# Side-chain substitutions in a minibinder against a VapC family toxin

A glutamate in a loop stands out at this binding site, offering a charged tip for salt bridges and a short hydrocarbon stem for other side chains to lean on. It belongs to the target, a VapC family toxin of a type II toxin-antitoxin system from Spirosomataceae. None of the binders described here was made or assayed, and all structures and effects on binding are computed predictions.

Target sequence: MILDTNVYLKFCFEPSEKLEQLISQNALFAPSLLRFEVVNILRKYHFFKNVSLELVQAYEKNVFELIEAFVPDDELFTTAKELSFHLNHPIYDCLFLALALETSDIFATYDQKLSVKAASLNIATIDLNDL

Starting design, a 94-residue minibinder: SIKLKLLRNLGKLGKKFFQLAAKGLKNKEELRKLLKKLVKKIQEEEDKEKILEILEKFSKVVDEIIEITKEEYKEEAFKLKEIVEEMKEIIESQ

Predicted starting complex, target first:
Amino acid sequence: MILDTNVYLKFCFEPSEKLEQLISQNALFAPSLLRFEVVNILRKYHFFKNVSLELVQAYEKNVFELIEAFVPDDELFTTAKELSFHLNHPIYDCLFLALALETSDIFATYDQKLSVKAASLNIATIDLNDL
Amino acid sequence: SIKLKLLRNLGKLGKKFFQLAAKGLKNKEELRKLLKKLVKKIQEEEDKEKILEILEKFSKVVDEIIEITKEEYKEEAFKLKEIVEEMKEIIESQ
């Protein structure tokens, strides 16, 4: 199952029983870019939301431990670039869509615009707002 | 690419491991560690023959899991071996 970065962070800060069940029942894969996005967002929580460095480090470790495999961005680049220009959408999100498309796996996000774009590619999606 | 096709099968393997853990057949963290170790070894290797050796060694680990599995869950545990054999076939077809 492919989750965008914000789903992982929502699991850290606002866990729910249904989200925990979804995560615990599936093997999770991500583009290697996810690591940089997680760290960048946690940095913002530290400086702007007063989250301690200890808690930032714990959340980083916990997110990376959930992920069974990171796929090198170079393996996804050609497909992600094609999707970015096809959808008129930032390439960074398109790495996640490319991974979901090439592995025939489920993509899940809270971003409704991104979810609609994924569905237009016949990528299976889960509506996380119905959880 | 062959590595992306193997990830699909590694996803099936992980889902089956977590189903067996939910039935109390093996500790979930032990099965997660086994999956991560397998994924890492495959991703670090470029030689198809060495990847087949990795999968063959892992198939023996699966045989041990099947052996200790309760009779009522053995058919489900045998699906782990089927997934590993599909991975070997993917490599051999390349």

The glutamate is the target's Glu68. In the starting model, the binder's second helix met it with Arg32, Leu35 and Lys36, while Val39 and Gln43 reached the target's Ala69 and Phe70. On the binder's first helix, Leu4, Leu7 and Arg8 lay against the target's Glu102, Phe29 and Ser104, respectively, and Phe18 covered the target's Gln25, Asn26 and Ala27.

Each variant was built on, and compared with, the best design so far, called the template.

## 1. R8A/L10V/L35V

R8A/L10V/L35V left predicted affinity essentially unchanged. In the first helix, Arg8 had rested against the target's Ser104, and the much shorter alanine touched neighbouring Thr103 instead. Val10 grazed the target's Phe29, as the leucine had, and Val35 in the second helix kept the contact with the target's Glu68. Shortening all three side chains had little net effect, which suggests that their extra length contributed little. The starting design remained the template.

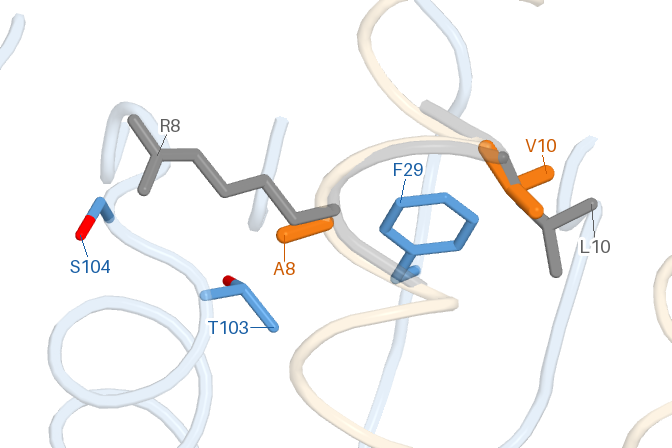
R8A and L10V near the target's Phe29, Thr103 and Ser104, with old side chains in gray, new ones in orange and target residues in blue. These views use one predicted model apiece and draw its polar contacts as dashes; the text counts only contacts that most of the models share.

## 2. Q43R

Q43R was far inferior by the score. Gln43, in the second helix, had hydrogen-bonded to the backbone of the target's Phe70, whereas the arginine variant could not be placed reliably on the target. Arginine can also donate hydrogen bonds, but it is longer and charged, and may have fitted poorly beside this stretch of backbone. The substitution was dropped.

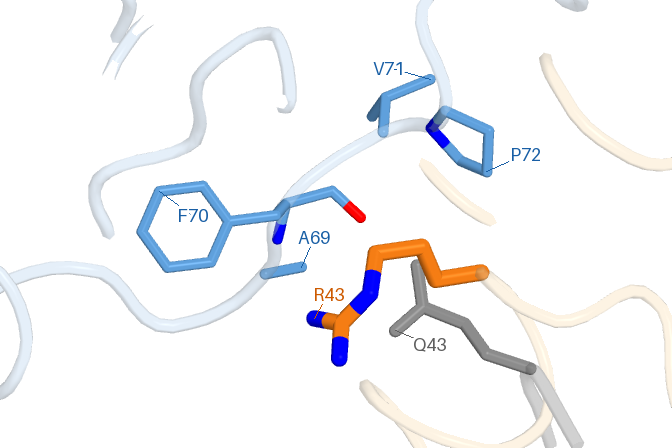
Q43R, overlaid on the template's pose, beside the target's Ala69, Phe70, Val71 and Pro72.

## 3. L7K/R32K

With L7K/R32K, predicted affinity fell sharply, and the model settled on no dependable binding mode. Leu7 had given the target's Phe29 a hydrophobic partner, a role that suits a charged lysine poorly. Arg32 had formed both a salt bridge with the target's Glu68 and a hydrogen bond to the backbone of its Leu66. Lysine keeps the charge but lacks the broad guanidinium group that can serve several acceptors at once. Either substitution could have been responsible, and neither was kept.

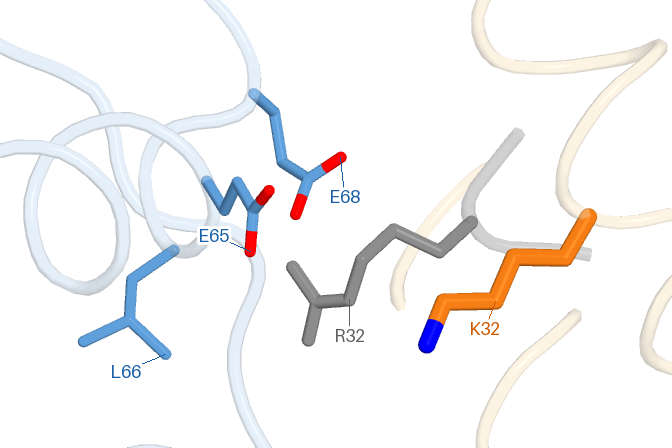
R32K, overlaid on the template's pose, near the target's Glu65, Leu66 and Glu68.

## 4. L4I/R32K/K36Q

Predicted affinity also dropped steeply for L4I/R32K/K36Q. In the template, Leu4 lay against the target's Glu102, Arg32 paired with its Glu68, and Lys36 touched that same glutamate while hydrogen-bonding to the backbone of its Glu65. The variant had no trustworthy placement to inspect. Altering one positive group and removing another plausibly weakened the hold on this acidic patch, although the isoleucine may have contributed too. The template stayed as it was.

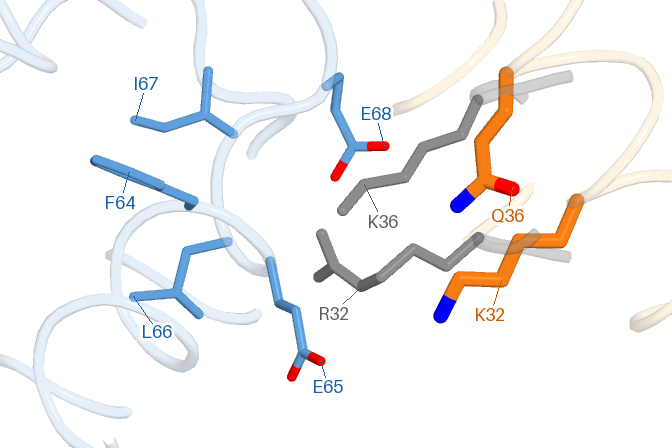
K36Q and R32K, overlaid on the template's pose, along the target's Phe64 to Glu68.

## 5. L35F

L35F was far superior by the score. Leu35, in the second helix, had touched only the target's Glu68, while the phenylalanine reached both Glu68 and Ala27. Its broad ring probably filled the space between them, covering nonpolar surface that leucine had left open.

The surrounding contacts shifted as well. The binder's Lys36 gained a salt bridge with the target's Glu68, and Val39 came to rest against that residue. Arg32 moved its backbone hydrogen bond from the target's Leu66 to Ser24, while the binder's Lys28 and Gln43 lost theirs, so those two bonds appeared dispensable. As the only substitution, L35F earned the credit, and this variant became the template.

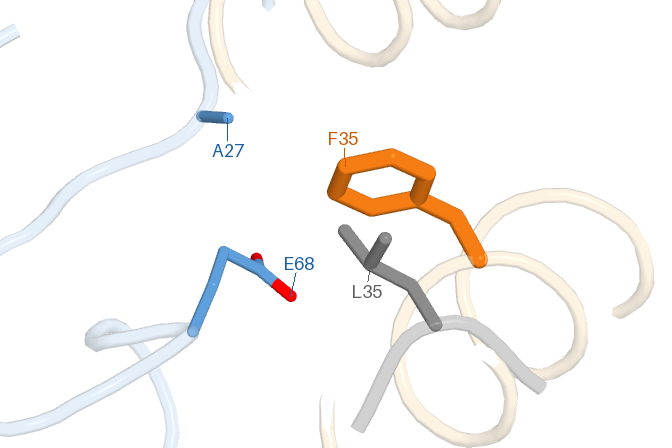
L35F with the target's Ala27 and Glu68.

## 6. V39P

V39P brought a large fall in predicted affinity. Val39 had sat against the target's Glu68, one helical turn from the binder's Phe35, and with proline there the docking became uncertain. Proline lacks the backbone amide hydrogen that a helix needs, so it may have distorted the segment carrying the binder's residues 32, 35 and 36. Valine was retained.

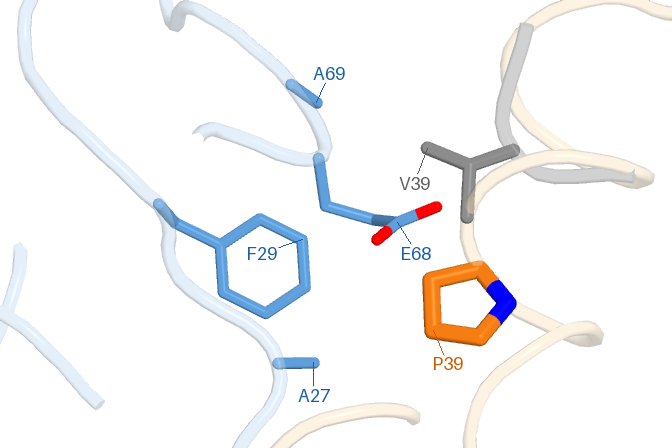
V39P near the target's Ala27, Phe29, Glu68 and Ala69.

## 7. K28Y/K40R

The K28Y/K40R variant proved markedly inferior by the score and yielded no convincing complex. Both lysines belonged to the second helix, and neither held a steady contact with the target in the template. The contacts therefore do not explain the result, and both substitutions were discarded.

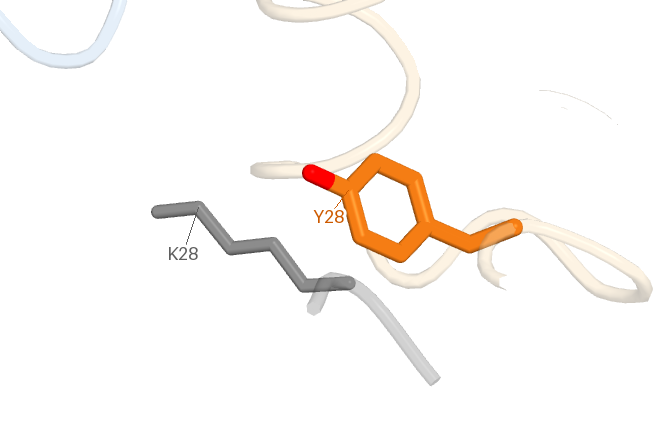
K28Y, overlaid on the template's pose, with no target residue close enough to be drawn.

## 8. F18H/R32T/K36I

For F18H/R32T/K36I, predicted affinity fell a long way. Phe18 had covered the target's Gln25 and Asn26, Arg32 had bonded to the backbone of its Ser24, and Lys36 had engaged its Glu65 backbone and Glu68 side chain. Histidine is smaller and more polar than phenylalanine, threonine lacks arginine's reach, and isoleucine cannot form a salt bridge. With three contact residues changed and no reliable arrangement predicted, the loss could not be assigned to any one. The L35F design remained the template.

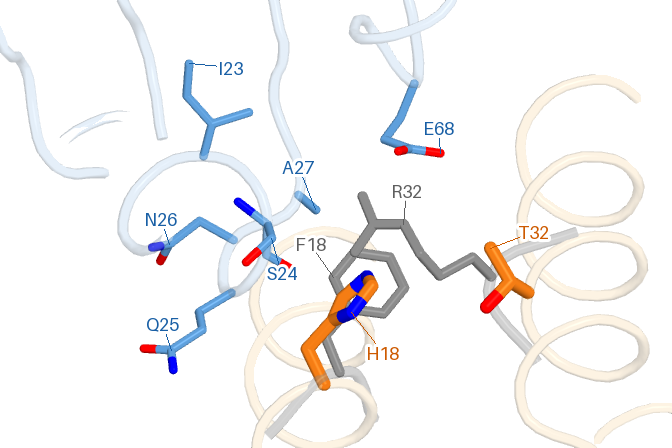
F18H and R32T, overlaid on the template's pose, beside the target's Ile23 to Ala27 and Glu68.

## 9. F35K/K36N

F35K/K36N was heavily inferior by the score, and its position on the target was left unresolved. The pair removed the ring between the target's Ala27 and Glu68, along with the binder's neighbouring salt bridge to Glu68. A lysine at position 35 might seem a natural partner for the glutamate, but it would replace little of the ring's nonpolar surface, and asparagine at 36 is short and neutral. Moving the charge by one position evidently did not compensate, and the template was kept.

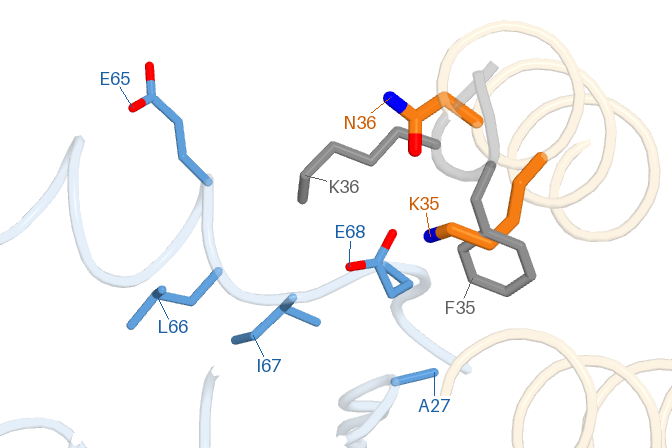
K36N and F35K, overlaid on the template's pose, near the target's Ala27 and Glu65 to Glu68.

## 10. N9Y/K12Q/K15R

Predicted affinity rose with N9Y/K12Q/K15R. All three positions lie in the first helix, where 9 and 12 made no steady target contact before or after. Lys15 had only brushed the target's Gln25 and Asn26, but Arg15 hydrogen-bonded to Asn26 and formed a salt bridge with the target's Asp105. Elsewhere, the binder's Lys36 lost its salt bridge with the target's Glu68, and Gln43 lost contact with the target's Ala69.

Arginine's ability to link two polar partners is the likeliest explanation for the gain, though K15R was never tried alone. All three substitutions entered the template.

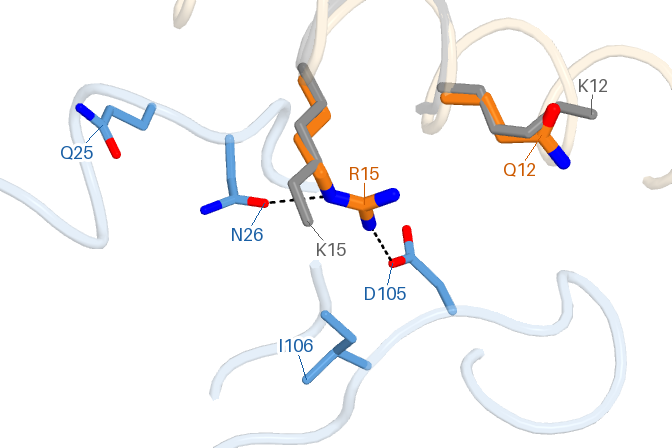
K15R and K12Q near the target's Gln25, Asn26, Asp105 and Ile106.

## 11. F18L/V39I

F18L/V39I lowered predicted affinity greatly. Leu18 still touched the target's Gln25 and Asn26 but did not reach Ala27, as the phenylalanine had. Ile39 kept contact with the target's Glu68 and added Phe29, yet the binder's Phe35 parted from Glu68. New contacts from the binder's Leu4 and Gln43, to the target's Val71 and Ala69, did not make up the difference. The smaller residue at 18 may have left a gap, or the larger one at 39 may have nudged Phe35 aside. Neither was adopted.

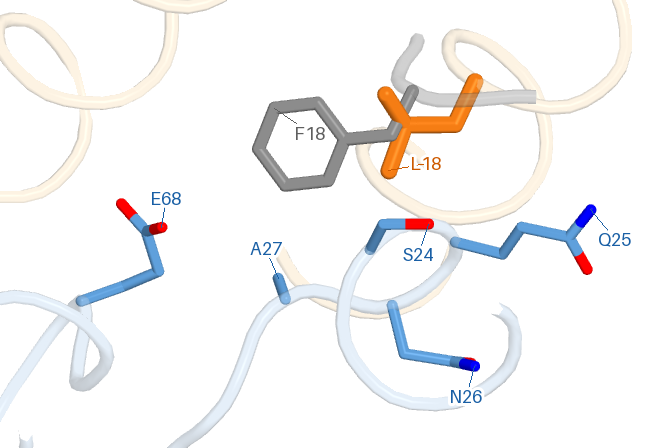
F18L beside the target's Ser24 to Ala27 and Glu68.

## 12. K3M/L4I

K3M/L4I was inferior by the score. Near the start of the first helix, Lys3 had lightly touched the target's Glu75, and methionine made no lasting contact. Leu4 had rested on the target's Glu102, while isoleucine merely skimmed Val71, Glu75 and Glu102. Losing a positive charge near glutamates, or branching the side chain closer to the backbone, may have loosened this end. The binder's Lys36 and Gln43 gained hydrogen bonds to the backbone of the target's Ile67 and Phe70, but these were not enough to displace the template.

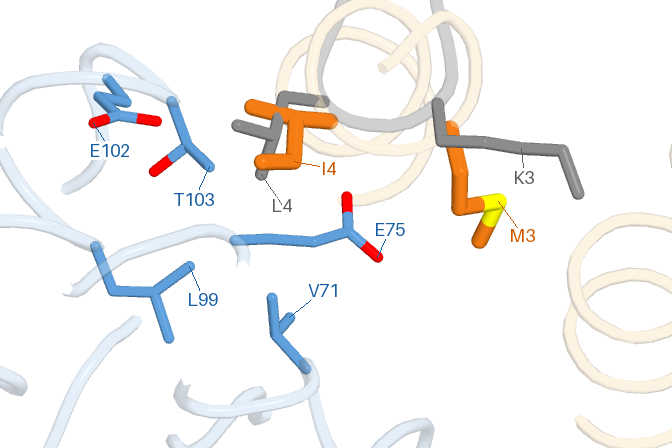
L4I and K3M near the target's Val71, Glu75, Leu99, Glu102 and Thr103.

## 13. K3N/Q19S/V39F

A steep decline in predicted affinity followed K3N/Q19S/V39F, which had no well-defined bound arrangement. In the template, Lys3 grazed the target's Glu75, Gln19 lay against its Gln25, and Val39 met its Glu68. The first two substitutions shortened the reach of the first helix, and the third put a large ring one turn from the binder's Phe35. Crowding at 39 would fit the result with isoleucine, although neither enlargement was tested alone. The variant was set aside.

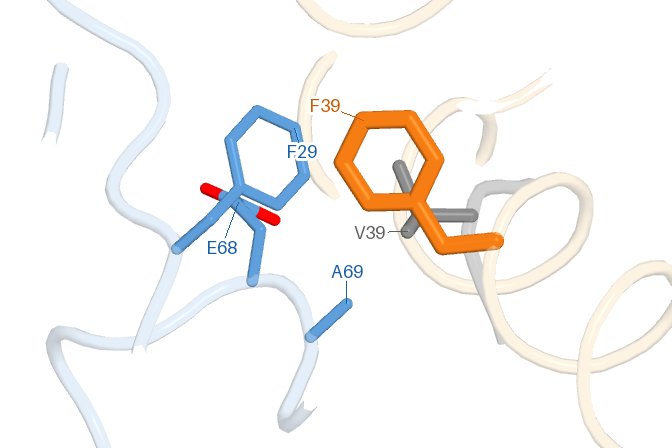
V39F near the target's Phe29, Glu68 and Ala69.

## 14. F17L/I91V

F17L/I91V raised predicted affinity. Neither position 17, in the first helix, nor position 91, in the fourth, made steady contact with the target before or after. The one gain was a hydrogen bond from the binder's Arg32 to the backbone of the target's Asn26. Smaller hydrophobic side chains may have let the helices settle differently, but the contacts do not establish a cause. Both substitutions were carried into the template.

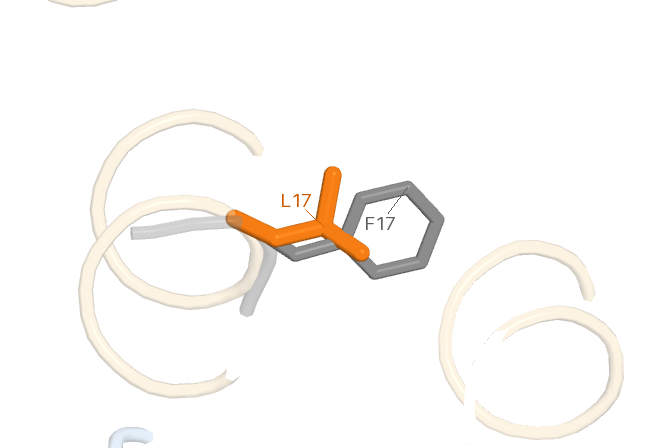
F17L, with no target residue close enough to be drawn.

## 15. L7S/R32Q

By the score, L7S/R32Q was far inferior. Leu7 had lain against the target's Phe29 and Thr103, while serine kept only a faint touch on Thr103. Arg32 had tied the backbone of the target's Ser24 and Asn26 to a salt bridge with its Glu68. Gln32 instead made neutral hydrogen bonds to Glu68 and the Glu65 backbone.

The binder's Phe18, Lys28 and Phe35 picked up contacts, while its Ser1, Gln19 and Val39 lost some. This rearrangement apparently could not replace a hydrophobic contact and a charged link across the site, and the template was unchanged.

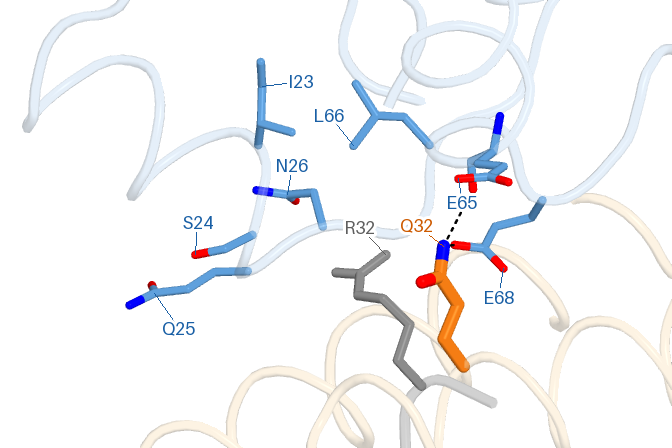
R32Q among the target's Ile23 to Asn26, Glu65, Leu66 and Glu68.

## 16. L13N/N27G/K28Y

Predicted affinity fell drastically with L13N/N27G/K28Y, and no credible docking emerged. The binder's Leu13 in the first helix, Asn27 in the following loop and Lys28 in the second helix all lacked steady target contacts, so the interface offers no direct explanation. Asparagine and glycine might have unsettled the binder's own fold. K28Y also appeared in variant 7, but never alone. The substitutions were not retained.

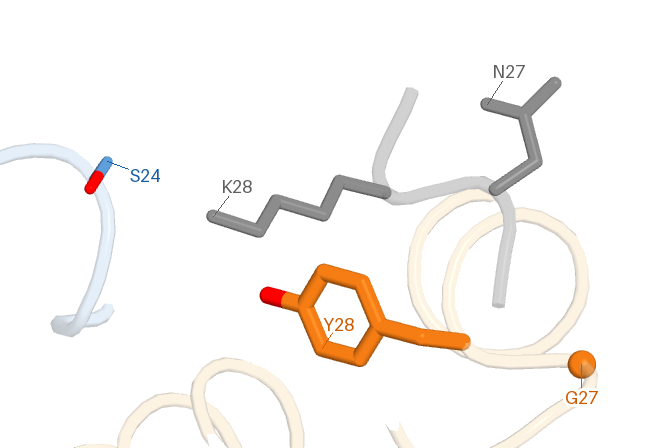
K28Y and N27G, overlaid on the template's pose, near the target's Ser24.

## The final design

The best design was variant 14, which carried N9Y/K12Q/K15R/F17L/L35F/I91V relative to the start. Its predicted affinity was far higher than that of the starting design, and its interface was modelled with confidence.

Final sequence: SIKLKLLRYLGQLGRKLFQLAAKGLKNKEELRKLFKKLVKKIQEEEDKEKILEILEKFSKVVDEIIEITKEEYKEEAFKLKEIVEEMKEIVESQ

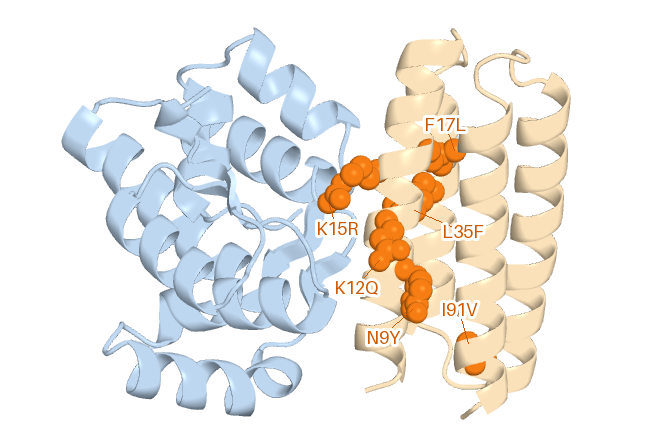
The whole final complex, with the target in pale blue, the binder in pale orange and side chains that differ from the start as orange spheres.

## What this target wants from a binder

The predictions favor a second helix that surrounds the target's Glu68. The clearest preference is for phenylalanine at binder position 35, spanning the target's Ala27 and Glu68. Beside it, they favor arginine at 32 to join Glu68 to the Ser24 and Asn26 backbone, lysine at 36 to reach the Glu65 backbone, and a compact valine at 39.

On the first helix, they favor leucine at 4 against the target's Glu102, leucine at 7 against its Phe29 and Thr103, arginine at 15 between its Asn26 and Asp105, and phenylalanine at 18 over its Gln25 to Ala27. Apart from the result for position 35, most of this evidence comes from combined substitutions.

The predictions argue against proline at 39 and arginine at 43, each tested alone. Less directly, they disfavor bulkier residues at 39, polar ones at 7, smaller ones at 18 and the replacements tried for Arg32 and Lys36. Positions without target contacts also need care, since changes there accompanied both rises and falls in predicted affinity.